# Fitting a nanobody to a YciI family protein

This site on a YciI family protein poses a mixed chemical problem. Its helices, strands and loops present charged groups, nonpolar side chains and exposed backbone close together, and a binder must make up for the water it displaces from each.

Target: MVPYMVLMYADPAATEAMTAEERAEVFRGNDRLHEDLAGTGEMLNGAGLPLPRDATAIRLRRDGTTTADGPLTGATEQLTASYLVDCATPERALEIAGRV

Starting nanobody: QVQLQESGGGLVQPGGSLRLSCAASGSTFKINIMGWYRQAPGKQRELVAAITRGGSTEYADSVKGRFTISRDNAKNTVYLQMNSLKPEDTAVYYCTAEELSIMKQYWGQGTQVTVSS

Here is the predicted structure of the unmutated complex.
């Protein structure tokens, strides 16, 4: 058993700007990936995260802990989901990651 | 898991109006986009209207000017005001909700709208 974690990053503003048809294509691709991994037993877990603006950043500093609304970084692409997959080889894990 | 409850369908004469409502529950995330699709007998399901949390809308050409989509973000509820209804609008209308962080779309059970003399 060799578990791999696949981390997905996306730009939420770009995703929201897509048309309904453009998003439907992404939904179909995502559904197909989940079906394939369930069929092979490779999917151990998957989790979506809230939108980055709904995140809370907590930072430890010398003068105490600070808390701020919003994502940890100001980067355009933000972490949106994670998958935990059980693969026989690193090559298979990379193949799955390329489809995400 | 998001669950969607539609209401407001029914039978109406041509030229009449209906207002559909759909409330979402069970969401772990903010629902980015809510919308309506419809499917008439023998036809493929088609977009009717969609709306973002910010109020931006998309409509099918066949309903522009007659249908208005709106939403109440606090209630996670979407509405479709359907005016000047035609027999061609007869279909099962499905509410949708989209959690874009995980690229998931959820569907209601559908509500029948019938426009007939």

All structures and binding effects here come from computation rather than measurement. Residues are numbered sequentially along each chain, not by an antibody scheme. Every mutant is made from, and compared with, the best design so far.

## 1. I33F/L100R/S101P

Binder Ile33 touches target Arg23, Leu100 touches target Thr15, Glu16, Arg23 and Phe27, and Ser101 hydrogen-bonds to the target's Leu49 backbone. How does I33F/L100R/S101P affect the thermodynamic favourability of binding?

It is predicted to be about unchanged. In a shifted pose, Phe33 adds target Ala20, Arg100 moves to Leu49, and Pro101 loses the hydrogen bond. Gains and losses may cancel.

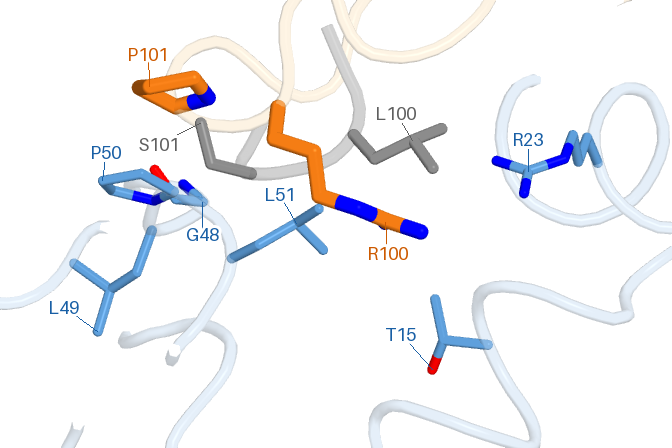
L100R/S101P near target Thr15, Arg23 and Leu49, with the old binder overlaid on the new pose (old side chains gray, new orange, target blue). These views use one predicted model apiece and draw its polar contacts as dashes; the text goes by what most predictions agree on, which may be fewer bonds.

## 2. N32S/E98D/S101K

Binder Asn32 grazes target Glu16 and Leu51, Glu98 forms a salt bridge with target Arg23, and Ser101 bonds to target Leu49. Is N32S/E98D/S101K worse at binding?

Yes, it is predicted to be worse, and no reliable pose emerges. The shorter aspartate might strain the salt bridge, but no substitution is isolated.

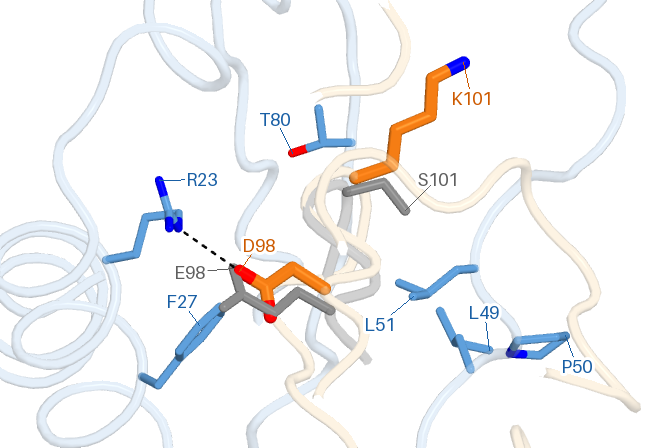
E98D/S101K near target Arg23, Phe27 and Leu49.

## 3. S101M

Methionine removes the hydroxyl with which binder Ser101 can bond to target Leu49. Does the nanobody bind better with S101M?

No, predicted binding is about the same. The bond may be dispensable, though the pose is too uncertain to explain why.

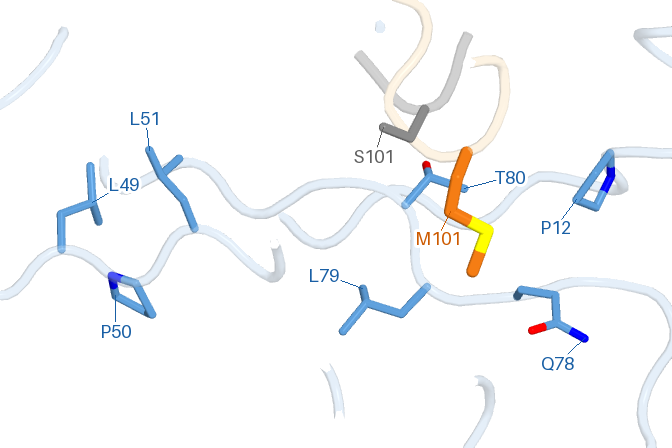
S101M near target Leu49, Pro50 and Thr80.

## 4. Q105L

Binder Gln105, in CDR3, rests against target Phe27. What happens to binding with Q105L?

It is predicted to stay put. Leu105 keeps that contact, suggesting that either side chain offers the ring enough surface.

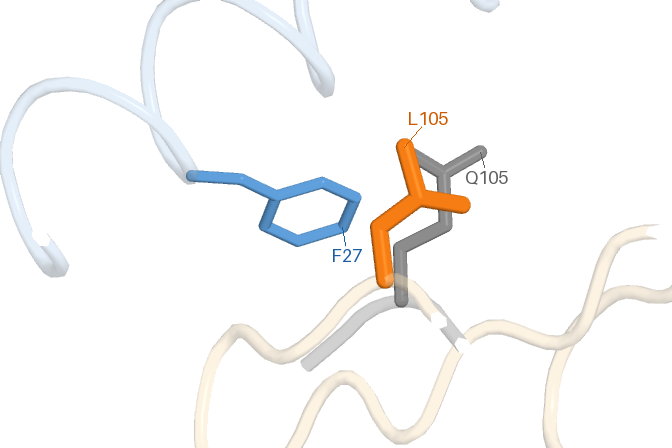
Q105L beside target Phe27.

## 5. F29L/N32L/I33D

In CDR1, Phe29 lies along target Gly48, Leu49 and Pro50, Asn32 skims target Glu16 and Leu51, and Ile33 meets target Arg23. How would F29L/N32L/I33D change the interaction?

It is not expected to change it. Asp33 could in principle pair with the arginine, but no dependable pose supports this.

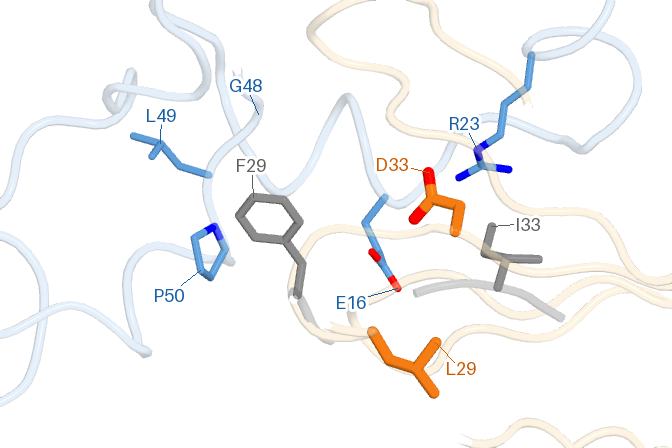
F29L/I33D near target Arg23, Gly48 and Pro50.

## 6. I102F

Binder Ile102, in CDR3, touches only target Gly48. How does I102F affect the favourability of binding?

It goes up in the prediction, and I102F is carried forward. Phe102 contacts target His34, Gly46, Ala47, Gly48, Ala81 and Tyr83, while its backbone bonds to target Asn30. Small strand residues probably leave room for a broad, flat ring.

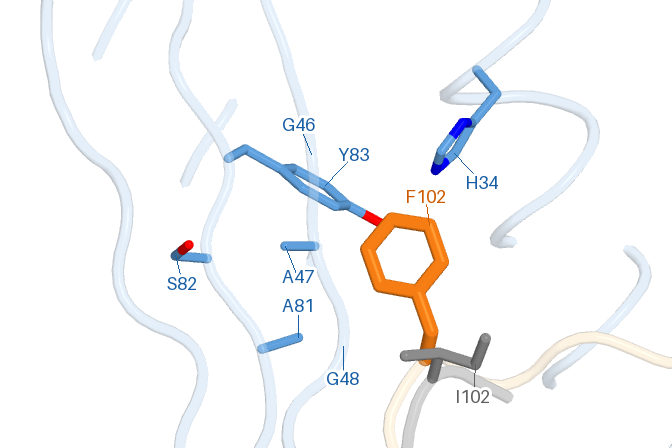
I102F near target His34, Gly48 and Tyr83.

## 7. F29L/I33T/M103S

Binder Phe29 covers target Gly48 to Pro50, Ile33 meets target Arg23, and Met103 touches target Thr15, Val26 and Phe27. Is F29L/I33T/M103S worse at binding than the best design so far?

No, it is predicted to be better, and all three substitutions are kept. The pose shifts: Leu29 touches Pro50 and makes a backbone hydrogen bond with target Leu51, Thr33 nearly leaves Arg23, and Ser103 bonds to target Tyr83. The gain may reflect this overall reseating.

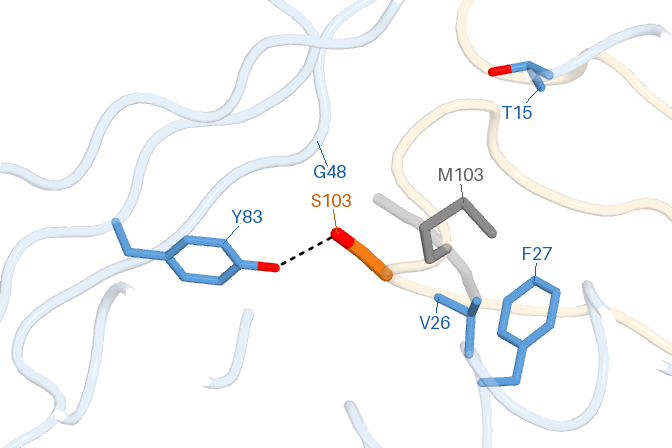
M103S near target Val26, Phe27 and Tyr83.

## 8. L100F

Binder Leu100 now sits against target Thr15, Leu51 and Thr80. Does the nanobody bind better with L100F?

Yes, modelled binding improves, and L100F is kept. Phe100 retains those partners and adds target Pro12 and Pro52. Aromatic rings pair well with prolines, and this one probably fills the space more completely.

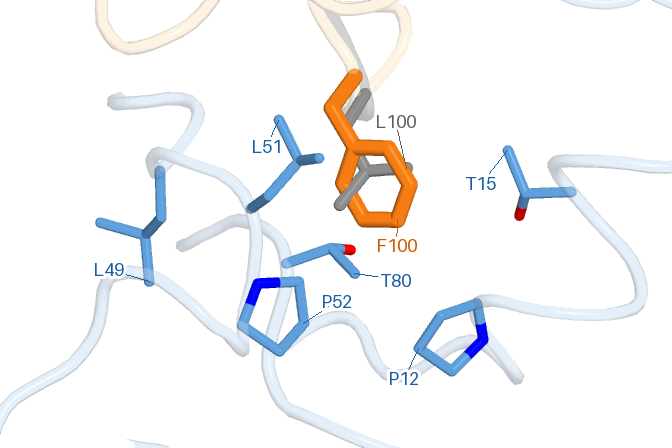
L100F near target Pro12, Leu51 and Pro52.

## 9. F102L/K104M/Q105L

Binder Phe102, apparently moved by the earlier reseating, now contacts target Thr15, Met18, Arg23, Val26 and Phe27. Binder Lys104 brushes Phe27, and Gln105 rests on it. What happens to binding with F102L/K104M/Q105L?

It is predicted to fall sharply. The pose moves, and Leu102 does not reach Phe27. Losing the ring is a plausible cause, though the other substitutions may contribute.

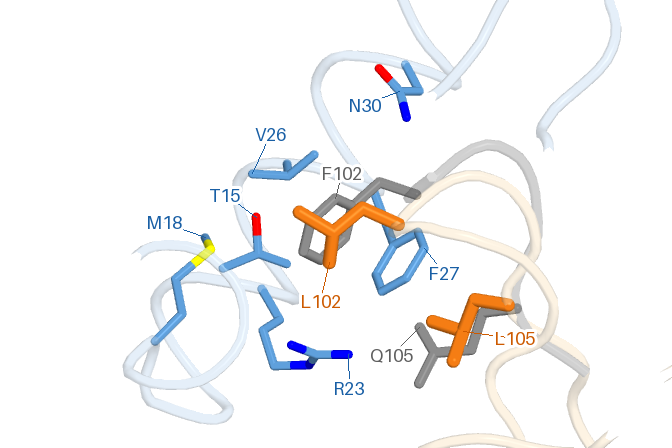
F102L/Q105L near target Met18, Val26 and Phe27.

## 10. E58W

Binder Glu58, in CDR2, touches target Thr19 and Ala20, bonds to the Ala20 backbone and pairs with target Arg23. How would E58W change the interaction?

It would greatly weaken it, by prediction. No trustworthy pose results, but bulky, neutral tryptophan cannot form the salt bridge, which probably matters.

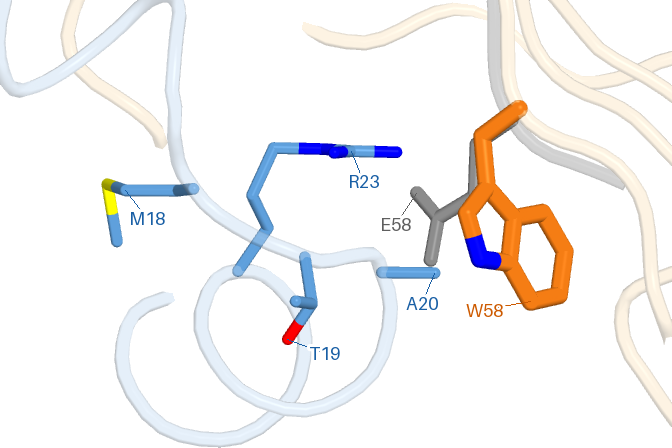
E58W, overlaid on the earlier pose, near target Thr19, Ala20 and Arg23.

## 11. S103F

Binder Ser103 now only skims target Phe27, His34, Gly48 and Tyr83. How does S103F affect the favourability of binding?

Computed favourability goes up, and S103F is carried forward. Phe103 covers target His34, Gly46, Ala47, Gly48 and Tyr83, much of the patch that binder Phe102 once occupied. Its ring likely buries surface that serine leaves open.

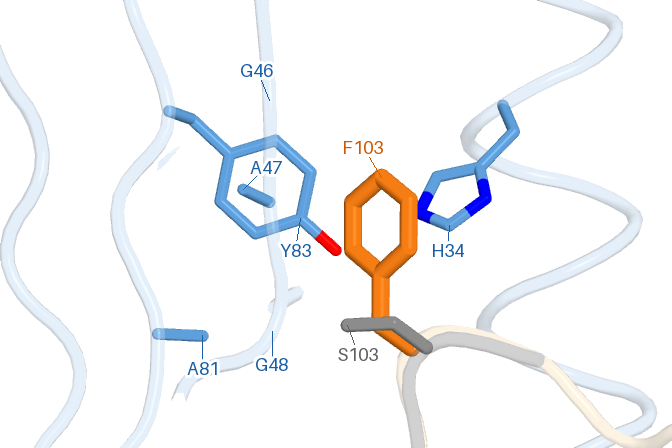
S103F near target His34, Gly48 and Tyr83.

## 12. F102Y

Binder Phe102 nestles among target Thr15, Met18, Arg23, Val26 and Phe27. Is F102Y worse at binding?

Yes, it is modelled as worse. Tyr102 keeps these contacts and bonds to the Thr15 backbone, while binder Thr52 loses its bond to target Glu16. The new bond may not repay the cost of stripping water from the hydroxyl.

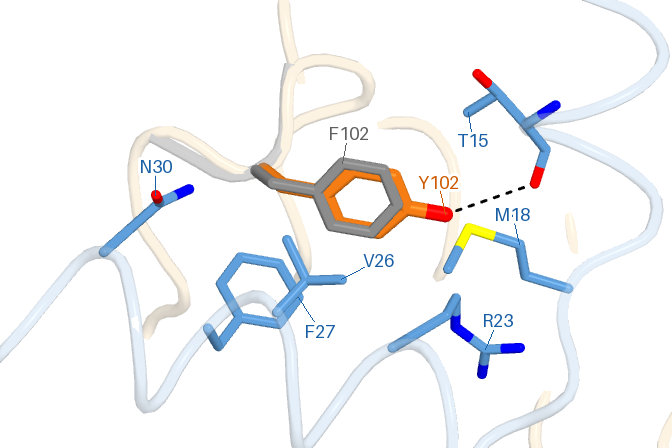
F102Y near target Thr15, Met18 and Phe27.

## 13. T52R

Binder Thr52, in CDR2, touches and hydrogen-bonds to target Glu16. Does the nanobody bind better with T52R?

No, the prediction is about the same. Arg52 forms a salt bridge with Glu16 and bonds to the target backbone at Glu16 and Met18. However, it approaches target Arg23, and repulsion may offset those gains.

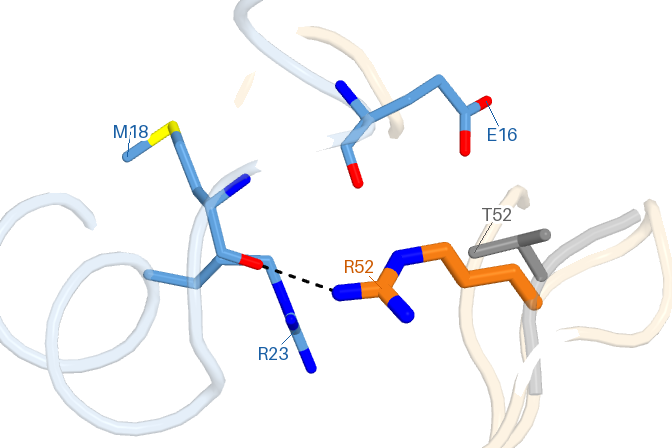
T52R near target Glu16, Met18 and Arg23.

## 14. K30I

Binder Lys30 makes only glancing contact with target Gly48 to Leu51. What happens to binding with K30I?

It is expected to go down. Ile30 settles against target Pro50, so the contacts do not explain the loss.

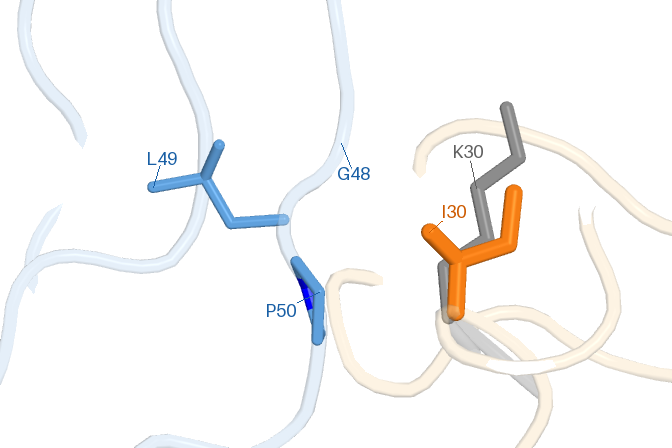
K30I near target Gly48, Leu49 and Pro50.

## 15. R53I/S101L/F102W

Binder Arg53 touches target Leu51 and pairs with target Asp54, Ser101 meets target Gly48 and Thr80, and Phe102 sits by target Met18 and Phe27. How would R53I/S101L/F102W change the interaction?

It is predicted to weaken it greatly, leaving no reliable pose. The lost salt bridge or crowding by larger side chains could be responsible.

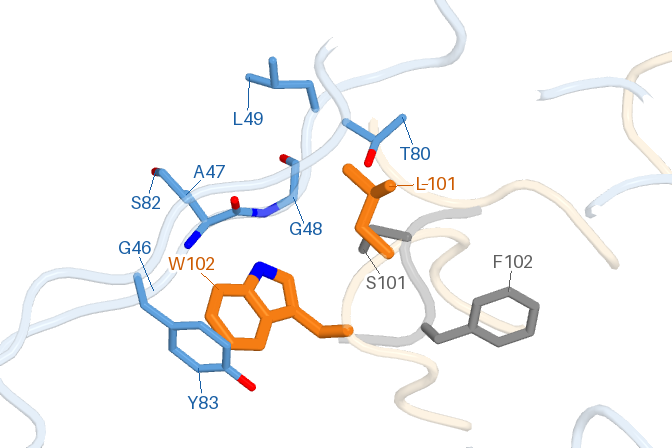
S101L/F102W near target Gly48, Thr80 and Tyr83.

## 16. F102I

Binder Phe102 spans target Thr15, Met18, Arg23, Val26 and Phe27. How does F102I, which restores the starting residue, affect the favourability of binding?

Predicted favourability drops steeply, and the pose is uncertain. This lone substitution suggests that nonpolar character is not enough: branched isoleucine probably cannot match the ring's reach.

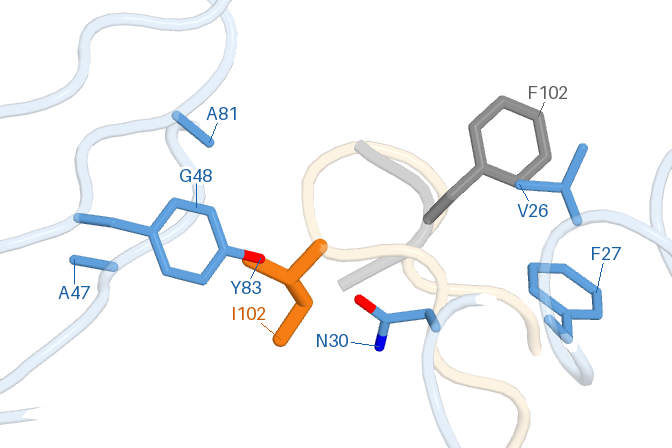
F102I near target Val26, Phe27 and Tyr83.

## 17. L29E/E99L/F102S

Binder Leu29 touches target Pro50, Glu99 grazes target Phe27 and Gly48, and Phe102 lies against target Met18, Phe27 and their neighbours. Is L29E/E99L/F102S worse at binding?

Yes, it is predicted to be far worse. Glu29 and Leu99 find no lasting partner, and Ser102 merely brushes Gly48. Losing the ring's packing likely contributes.

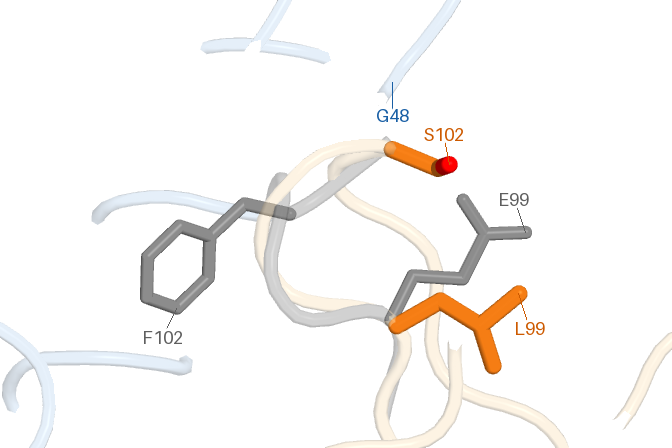
E99L/F102S near target Gly48, with the old binder overlaid on the new pose.

## 18. L29M/E99A/K104V

Binder Leu29 rests on target Pro50, while Glu99 and Lys104 only skim the target around Phe27. Does the nanobody bind better with L29M/E99A/K104V?

No, computed binding is far worse. Local contacts change little, but the pose shifts and binder Asn32 and Thr52 lose their bonds to target Glu16. The replaced charges may help shape CDR3, though this is not isolated.

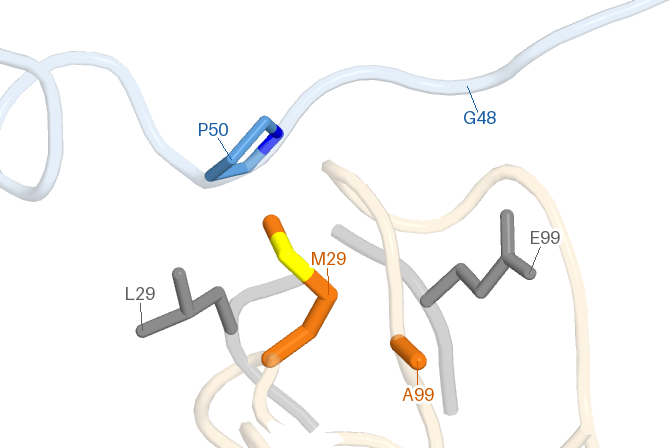
L29M/E99A near target Gly48 and Pro50.

## What this target wants

The best design overall is mutant 11, which carries F29L/I33T/L100F/I102F/M103F relative to the start. It is predicted to bind far better, with moderate confidence in its interface.

Final nanobody: QVQLQESGGGLVQPGGSLRLSCAASGSTLKINTMGWYRQAPGKQRELVAAITRGGSTEYADSVKGRFTISRDNAKNTVYLQMNSLKPEDTAVYYCTAEEFSFFKQYWGQGTQVTVSS

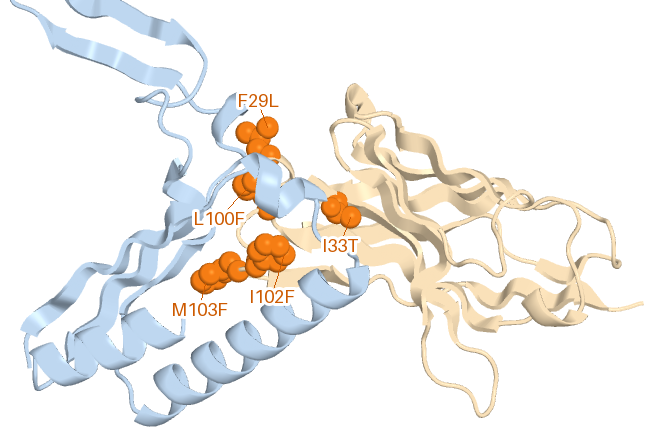
The final complex, with the target pale blue, the binder pale orange and side chains that differ from the start as orange spheres.

The predictions favor three phenylalanines in CDR3: Phe100 by target Pro12, Leu51 and Pro52, Phe102 against target Met18, Val26 and Phe27, and Phe103 over the target's Gly46 to Gly48 strand, His34 and Tyr83.

Around this core, they favor keeping complementary polar groups, most clearly binder Glu58 opposite target Arg23. In the model, binder Glu98 also pairs with Arg23, Arg53 pairs with target Asp54, and Asn32 and Thr52 bond to target Glu16.

They disfavor isoleucine or tyrosine at binder position 102, tryptophan at 58 and isoleucine at 30. Extra hydrogen bonds need not improve predicted binding, particularly when they bring a hydroxyl into nonpolar surroundings or a positive charge near target Arg23.